# A minibinder against a Chloroflexota clan AA aspartic protease

The target is a clan AA aspartic protease from Chloroflexota, or possibly one domain of it.

Target sequence: MADAENLICWDSEDIFAIGVLLKTPGGQFHADAEELVELDTGYGGDVLVPWEMYVDLELYGWEYPEEQWSVGISVSGEEFEMPLSRGVLVVPRLGREFDVQIDTFEGNEQFLIGRGFIRRHRVLLDGPGSRVCFFAESE

The site mixes aromatic and acidic side chains. Target residues W51, V55, D56, Y60, G61 and E66 lie in helices, E81 in a strand, and E58, W62, E63, W69 and P83 in loops. The binder has 78 residues.

Starting binder: RRPLTEEEAQERVRRLARRLPPDKLLQIGAMTPEEIAARIPGLFPDGDREIVGARAIVDGEEVRLELRLRETERGRAR

Modelled complex:
């Protein structure tokens, strides 16, 4: 029921996704229009991007010190680094931008929003309603 | 956090270069120091080093990136 909180929703059929634009600290956008990006509570970071996107946007230019990067372990047991960059997640339907940490690794093709971002919000996963919603905070 | 040695600074450059495709290395090597600082500000976030020169070296199918670095006053003061 309607209360003091606003719900901002996206239609979700098979996956829960929200419309975003990713922006580098230098102001370069990942695309000309917002993209629906999956919310994945199994991913612990803020934003995981495809390796090719990371390189094309030159996100390697905005990285945190390597001491703050995660180290992944492949199925063969080999360690691989997971670079961590600064970035901005723009959520047009919320009318807001958020400073985020952008993660990647060589060979990654997924574009995901993880627990690092999700936990900053109240999120409703409405399966029967085929939607995902964020609660907008009153000011 | 203590300042980087020259060897540590160059290792950062090498680690970055190993992750990039050859066309990006060629691009960076063709940039002025000012362009690199604007597009890769995270390379030396504490300001201990500044870039004073860049080139890309082609060796067969490999491309290597060389950056000439200089310690700043801020780096020396730390």
């Amino acid at each position: 029921m309607a209360d003091a909180e606003n719900l901002i929703c996206w239609d979700s059929e098979d996956i829960f996704a929200i419309g975003v634009l990713l922006k580098t600290p230098g102001g370069q956008f990942h695309a000309d229009a917002e993209e629906l990006v999956e919310l994945d509570t199994g991913y612990g970071g803020d934003v995981l991007v495809p390796w090719e996107m990371y390189v094309d946007l030159e996100l390697y230019g905005w990285e945190y010190p390597e001491e703050q990067w995660s180290v992944g372990i492949s199925v063969s047991g080999e360690e691989f680094e997971m670079p961590l960059s600064r970035g901005v997640l723009v959520v047009p339907r919320l009318g807001r931008e958020f400073d985020v940490q952008i993660d990647t690794f060589e060979g990654n093709e997924q574009f995901l929003i993880g627990r690092g971002f999700i936990r900053r919000h109240r999120v409703l996963l409405d399966g029967p309603g085929s939607r995902v919603c964020f609660f907008a905070e009153s000011e | 956090r203590r300042p980087l040695t020259e060897e540590e600074a160059q290792e950062r450059v090498r680690r970055l270069a190993r992750r990039l495709p050859p066309d990006k290395l060629l691009q960076i090597g063709a940039m002025t120091p000012e362009e690199i600082a604007a597009r890769i500000p995270g390379l030396f976030p504490d300001g201990d080093r500044e870039i004073v020169g860049a080139r890309a070296i082609v060796d067969g199918e490999e491309v290597r990136l060389e950056l000439r670095l200089r310690e700043t006053e801020r780096g020396r003061a730390r």

All structures and binding changes here are computed predictions, not measurements. Each design makes one replacement in the parent sequence, meaning the best binder so far.

## The binder's loops

L20F enlarges a leucine in the loop after the binder's helix 1, where it rests against target Y60. Introduce L20F and what you get is a large decline in predicted binding. The variant cannot be placed on the target with confidence. Phenylalanine keeps the hydrophobic character, so its flat, bulkier ring may simply fit poorly beside the tyrosine.

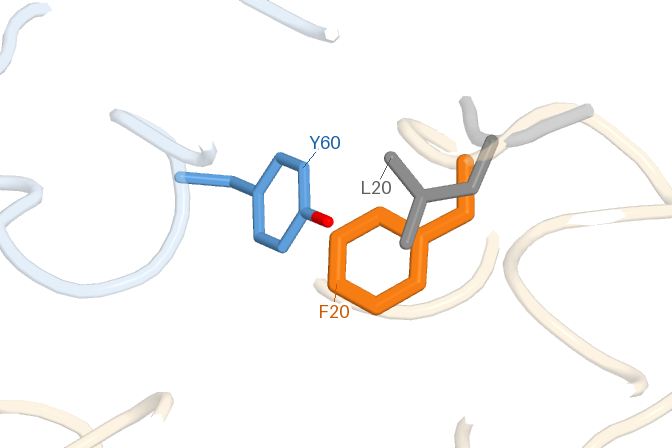
Binder L20F beside target Y60, with the old side chain in gray, the new one in orange and the target in blue. Here and below, any dashes link polar atoms that lie close in one sampled model; the discussion ignores those that don't recur across predictions.

P41S replaces a proline in the loop after helix 3 that lies against target W62. In the P41S variant, predicted recognition of the target is far poorer. Serine makes a backbone-to-backbone hydrogen bond with target G61 but loses the tryptophan contact. Proline probably supplies both a nonpolar face for the indole ring and a restraint on the loop's shape.

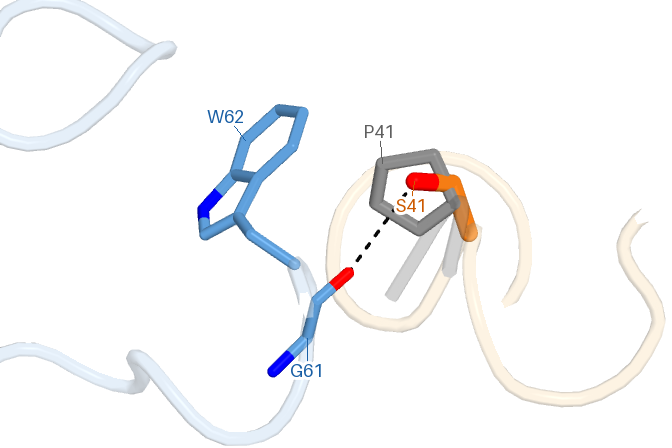
Binder P41S with target G61 and W62.

R1Y changes the binder's first residue, a loop arginine with no lasting target contact. Binding to the target under R1Y is predicted to be preserved. Tyrosine finds no regular partner either, and the starting sequence remains the parent.

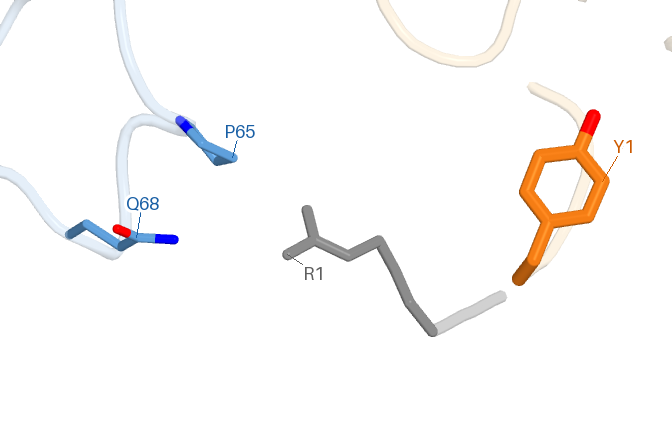
Binder R1Y with target P65 and Q68.

## Helix 1 and the loop after helix 3

R19I replaces a helix 1 arginine that lies against target W51, W69 and P83 and forms a salt bridge with target E63. If the binder is given R19I, it is predicted to bind the target worse. Isoleucine reaches only W51. Binder R15 takes over E63 and W69 but gives up target E66. A short, uncharged side chain apparently cannot match arginine's combination of reach and charge.

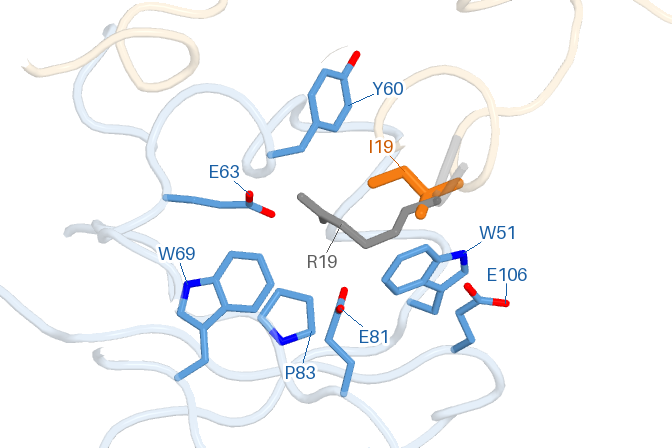
Binder R19I with target W51, Y60, E63, W69, E81, P83 and E106.

I40N puts a polar amide in place of a loop isoleucine that touches target Y60 and G61. Introduce I40N and the result is an improvement in predicted binding. Asparagine keeps G61, leaves Y60 and shows no new hydrogen bond, so the contacts do not explain the gain. A compact polar residue may sit more comfortably here than a branched hydrophobic one. I40N joins the parent sequence.

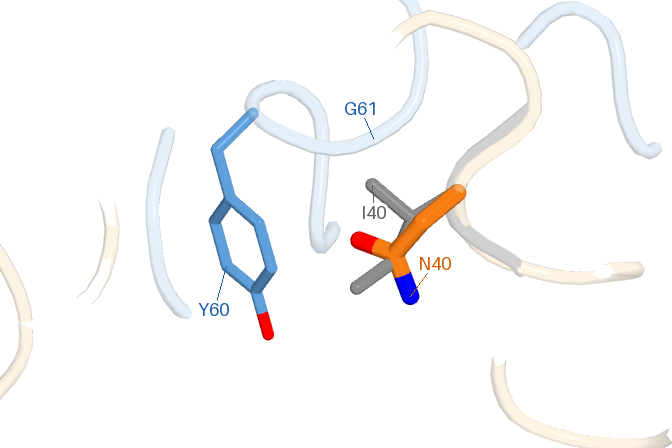
Binder I40N with target Y60 and G61.

R19V puts a smaller hydrophobic residue in place of the arginine that spans target W51, W69, P83 and E63. In the R19V variant, modelled recognition is poorer. Valine touches only W51, and binder R15 again picks up E63 and W69. Both branched replacements shed the same contacts, suggesting that a neighbouring arginine cannot fully stand in for R19.

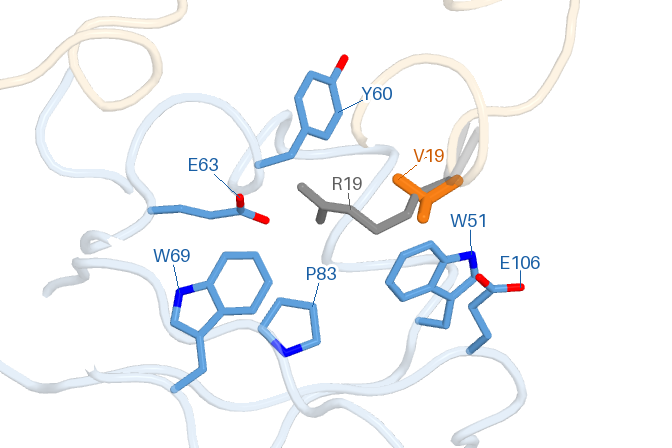
Binder R19V with target W51, Y60, E63, W69, P83 and E106.

G42S adds a side chain to a loop glycine whose only contact is a backbone hydrogen bond with the backbone of target G61. Binding under G42S is computed to be improved. Serine keeps that bond, adds hydrogen bonds to the target backbone at Y60, G61, W62 and E63, and nestles against W62 and E63. A hydroxyl can both donate and accept hydrogen bonds, and this one seems small enough to approach the main chain closely. The parent sequence now carries I40N and G42S.

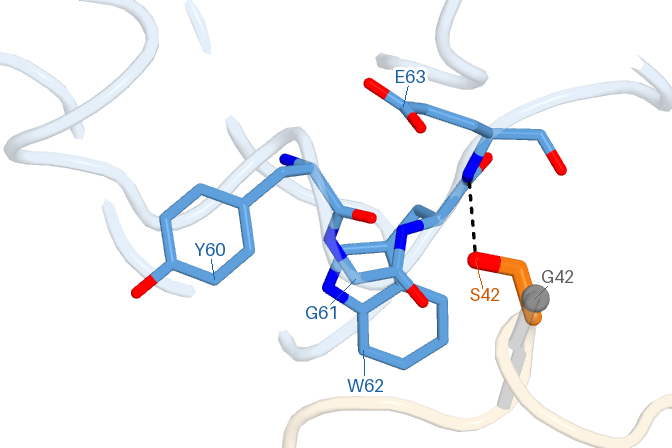
Binder G42S with target Y60, G61, W62 and E63.

P3A replaces a loop proline near the binder's N terminus that makes no consistent target contact. Given P3A, the binder will likely bind the target no differently. Alanine also stays unengaged, so the proline's rigidity seems unimportant here. The replacement is not kept.

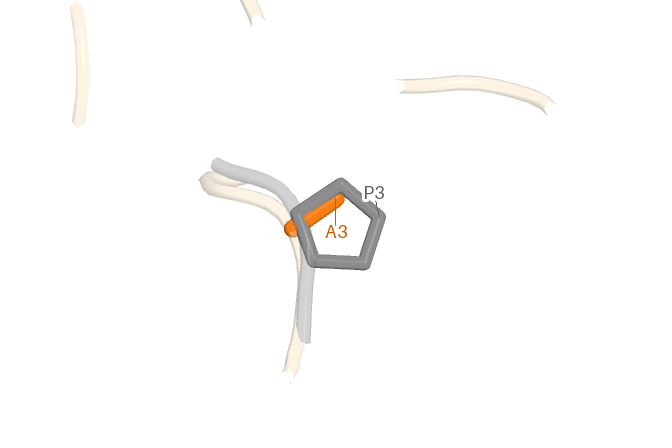
Binder P3A, with no target residue close enough to draw.

N40Y puts an aromatic ring on the loop position where asparagine touches target G61. Introduce N40Y and predicted binding declines sharply. Tyrosine contacts target E58 and Y60 as well as G61, yet the wider contact brings no benefit. Its bulk may keep the loop from seating properly, including the nearby binder S42.

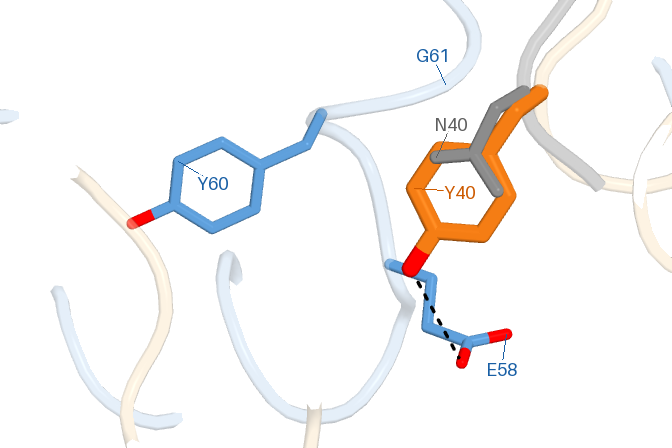
Binder N40Y with target E58, Y60 and G61.

## In and around helices 3 and 4

T32S removes a methyl group from a binder loop threonine that has no regular partner on the target. In the T32S variant, predicted recognition is intact. Serine retains the hydroxyl and likewise makes no lasting contact.

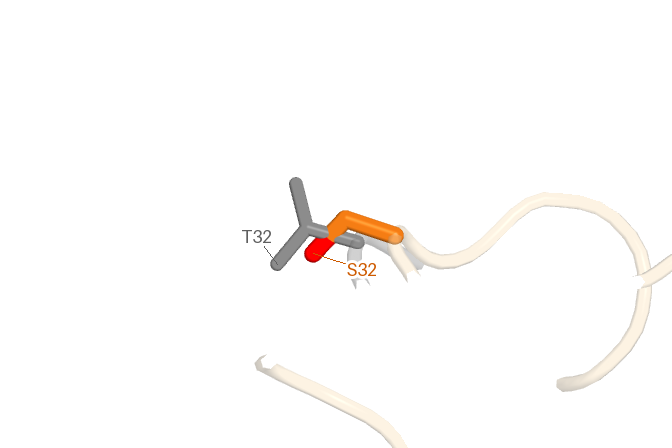
Binder T32S, with no target residue near enough to show.

A37S adds a hydroxyl to a helix 3 alanine that does not engage the target. Modelled binding under A37S is preserved. Although close in sequence to the contacting loop, the serine gains no partner of its own.

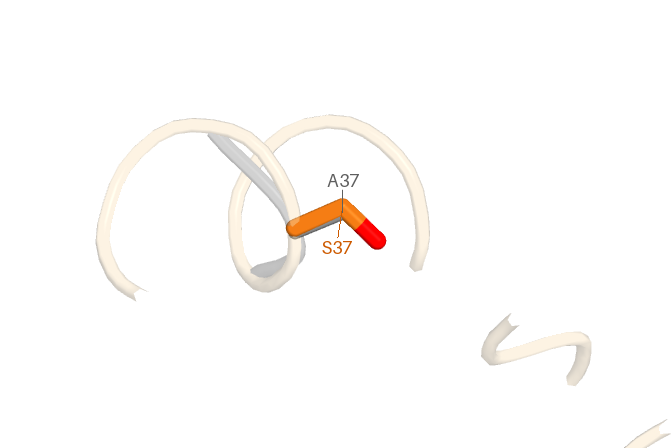
Binder A37S, with no target residue in drawing range.

G75A replaces a helix 4 glycine that lies outside the interface. If the binder is given G75A, it is expected to bind about as well as the parent. Alanine generally favors a helix more than glycine does, but it makes no target contact here.

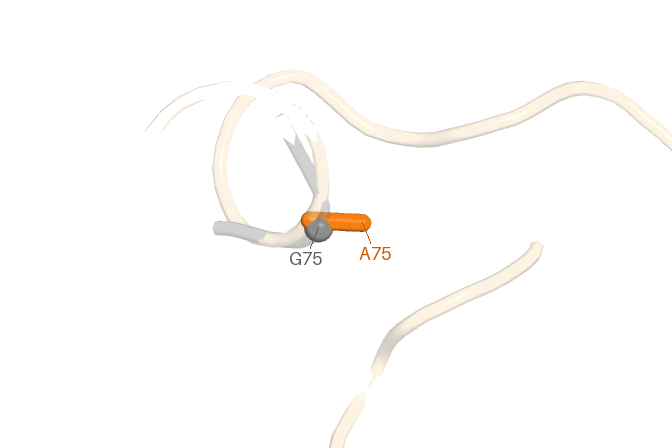
Binder G75A, with no target residue close enough to draw.

R74A removes a positive charge from helix 4, where the arginine has no steady contact with the target. Introduce R74A and there is no real shift in predicted binding. Alanine is equally uninvolved. Although the site is acidic, a charge this far from it seems to add little.

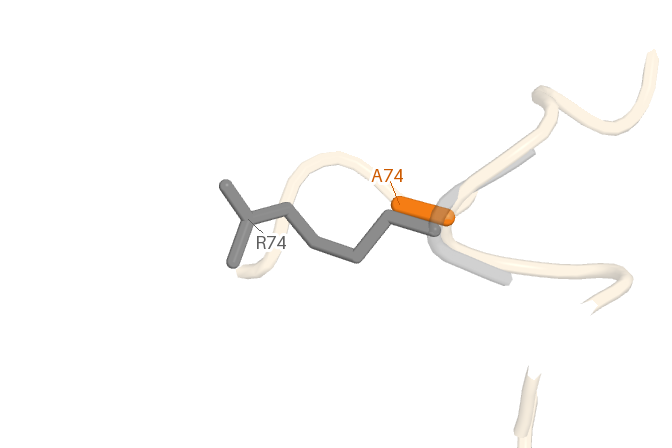
Binder R74A, with no target residue near enough to show.

E71Q neutralizes a glutamate in the binder's strand 2, also without a target partner. In the E71Q variant, computed recognition is essentially unchanged. Glutamine forms no contact, and removing a distant negative charge offers no apparent advantage. The parent sequence still carries only I40N and G42S.

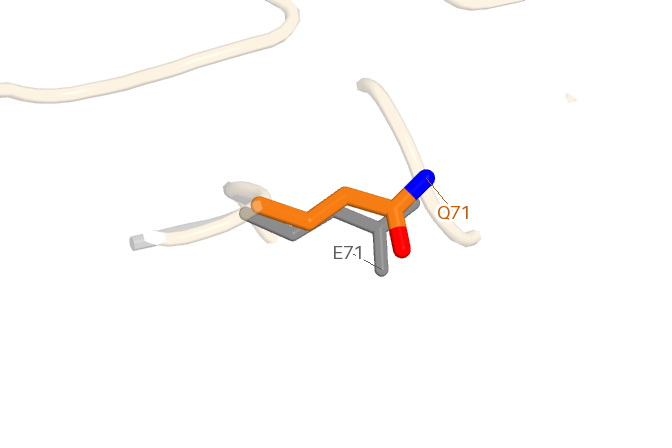
Binder E71Q, with no target residue in drawing range.

## The patch around target V55, E58 and Y60

L20S puts a small polar residue in place of the loop leucine resting on target Y60. Predicted binding under L20S is severely impaired. No reliable bound arrangement emerges. Serine probably offers too little nonpolar surface for the ring. Taken with L20F, this suggests that the position needs leucine's size and shape as well as its hydrophobicity.

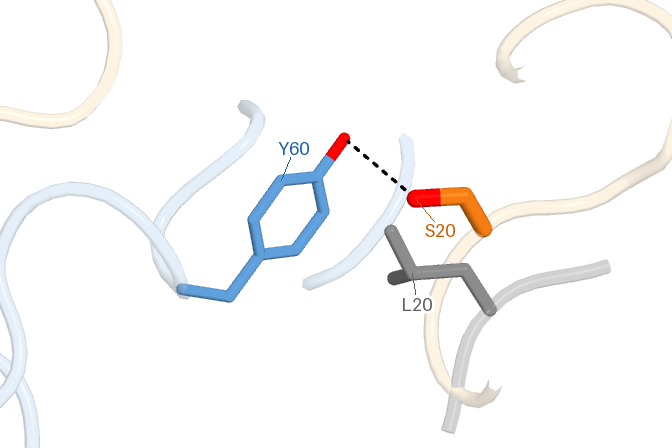
Binder L20S with target Y60.

N40R places a long, positive side chain where the loop asparagine meets target G61, not far from target E58. If the binder is given N40R, it is predicted to bind much worse. Its position on the target becomes uncertain, so no new contacts can be assigned. As with tyrosine, size is a plausible cause, and the nearby acid does not appear to compensate.

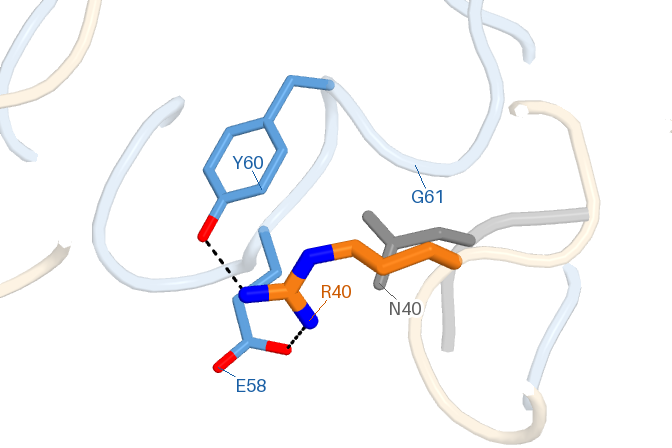
Binder N40R with target E58, Y60 and G61.

K24F replaces a helix 2 lysine that forms a salt bridge with target E58. Introduce K24F and what follows is a steep fall in predicted binding. The modelling yields no trustworthy complex. Phenylalanine cannot pair with a carboxylate, and its ring may also crowd the surface. This design alone cannot separate the two effects.

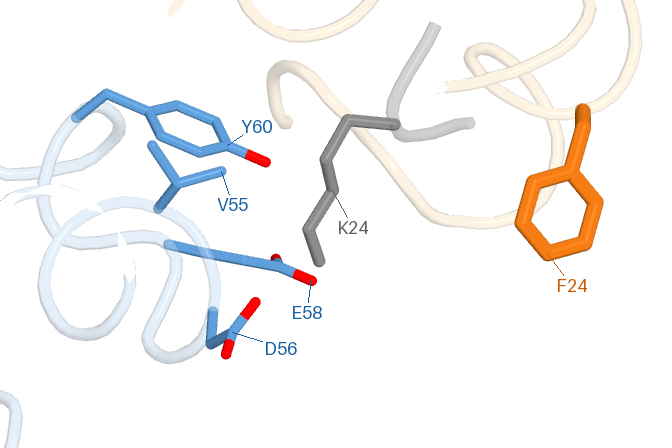
Binder K24F, laid onto the earlier design's pose, with target V55, D56, E58 and Y60.

P21V replaces the loop proline that follows binder L20 and leans on target V55. In the P21V variant, predicted recognition is poorer. Valine holds no consistent target contact, while binder P41 gains one with target G61. Since both residues are nonpolar, proline's advantage probably lies in its ring shape and in how it fixes the turn into helix 2.

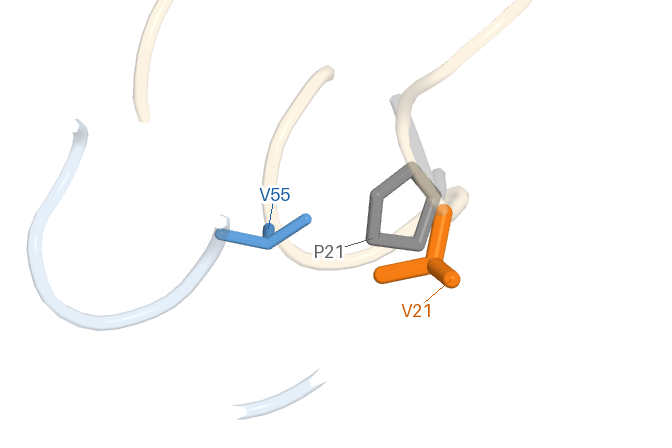
Binder P21V with target V55.

## What the target wants from a binder

The best design carries I40N and G42S. Each improves predicted binding when introduced, and the resulting binder has a confidently modelled interface and is predicted to bind far better than the starting one.

Final binder: RRPLTEEEAQERVRRLARRLPPDKLLQIGAMTPEEIAARNPSLFPDGDREIVGARAIVDGEEVRLELRLRETERGRAR

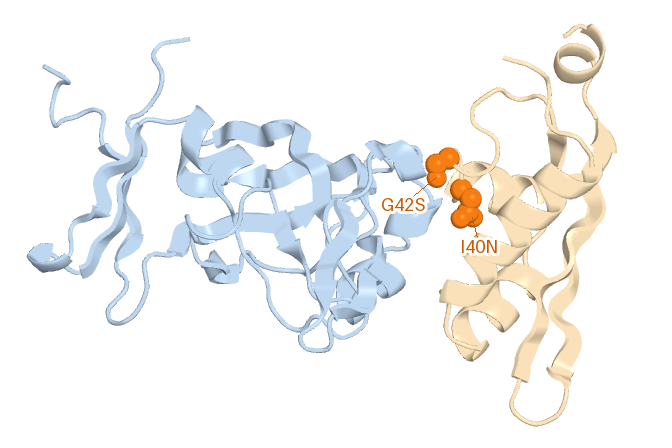
The final complex, with the target in pale blue, the binder in pale orange and the side chains that differ from the start as orange spheres.

The predictions favor closely fitted nonpolar contacts: leucine at binder position 20 against target Y60, and prolines at 21 and 41 against target V55 and W62. They also favor positive side chains that reach the target's acids, with binder R19 meeting target E63 and W69, and binder K24 meeting target E58. Binder L16 on target Y60, R15 on target E66 and R39 on target E58 complete the modelled interface, though their importance is untested.

Along the target backbone from Y60 to E63, the predictions favor compact polar residues, namely asparagine at binder position 40 and a hydrogen-bonding serine at 42. They disfavor large side chains at 40, an aromatic ring or a small polar residue at 20, short hydrophobic residues at 19, phenylalanine at 24, valine at 21 and serine at 41. The replacements tried at binder positions 1, 3, 32, 37, 71, 74 and 75 make no steady target contact and leave predicted binding about the same.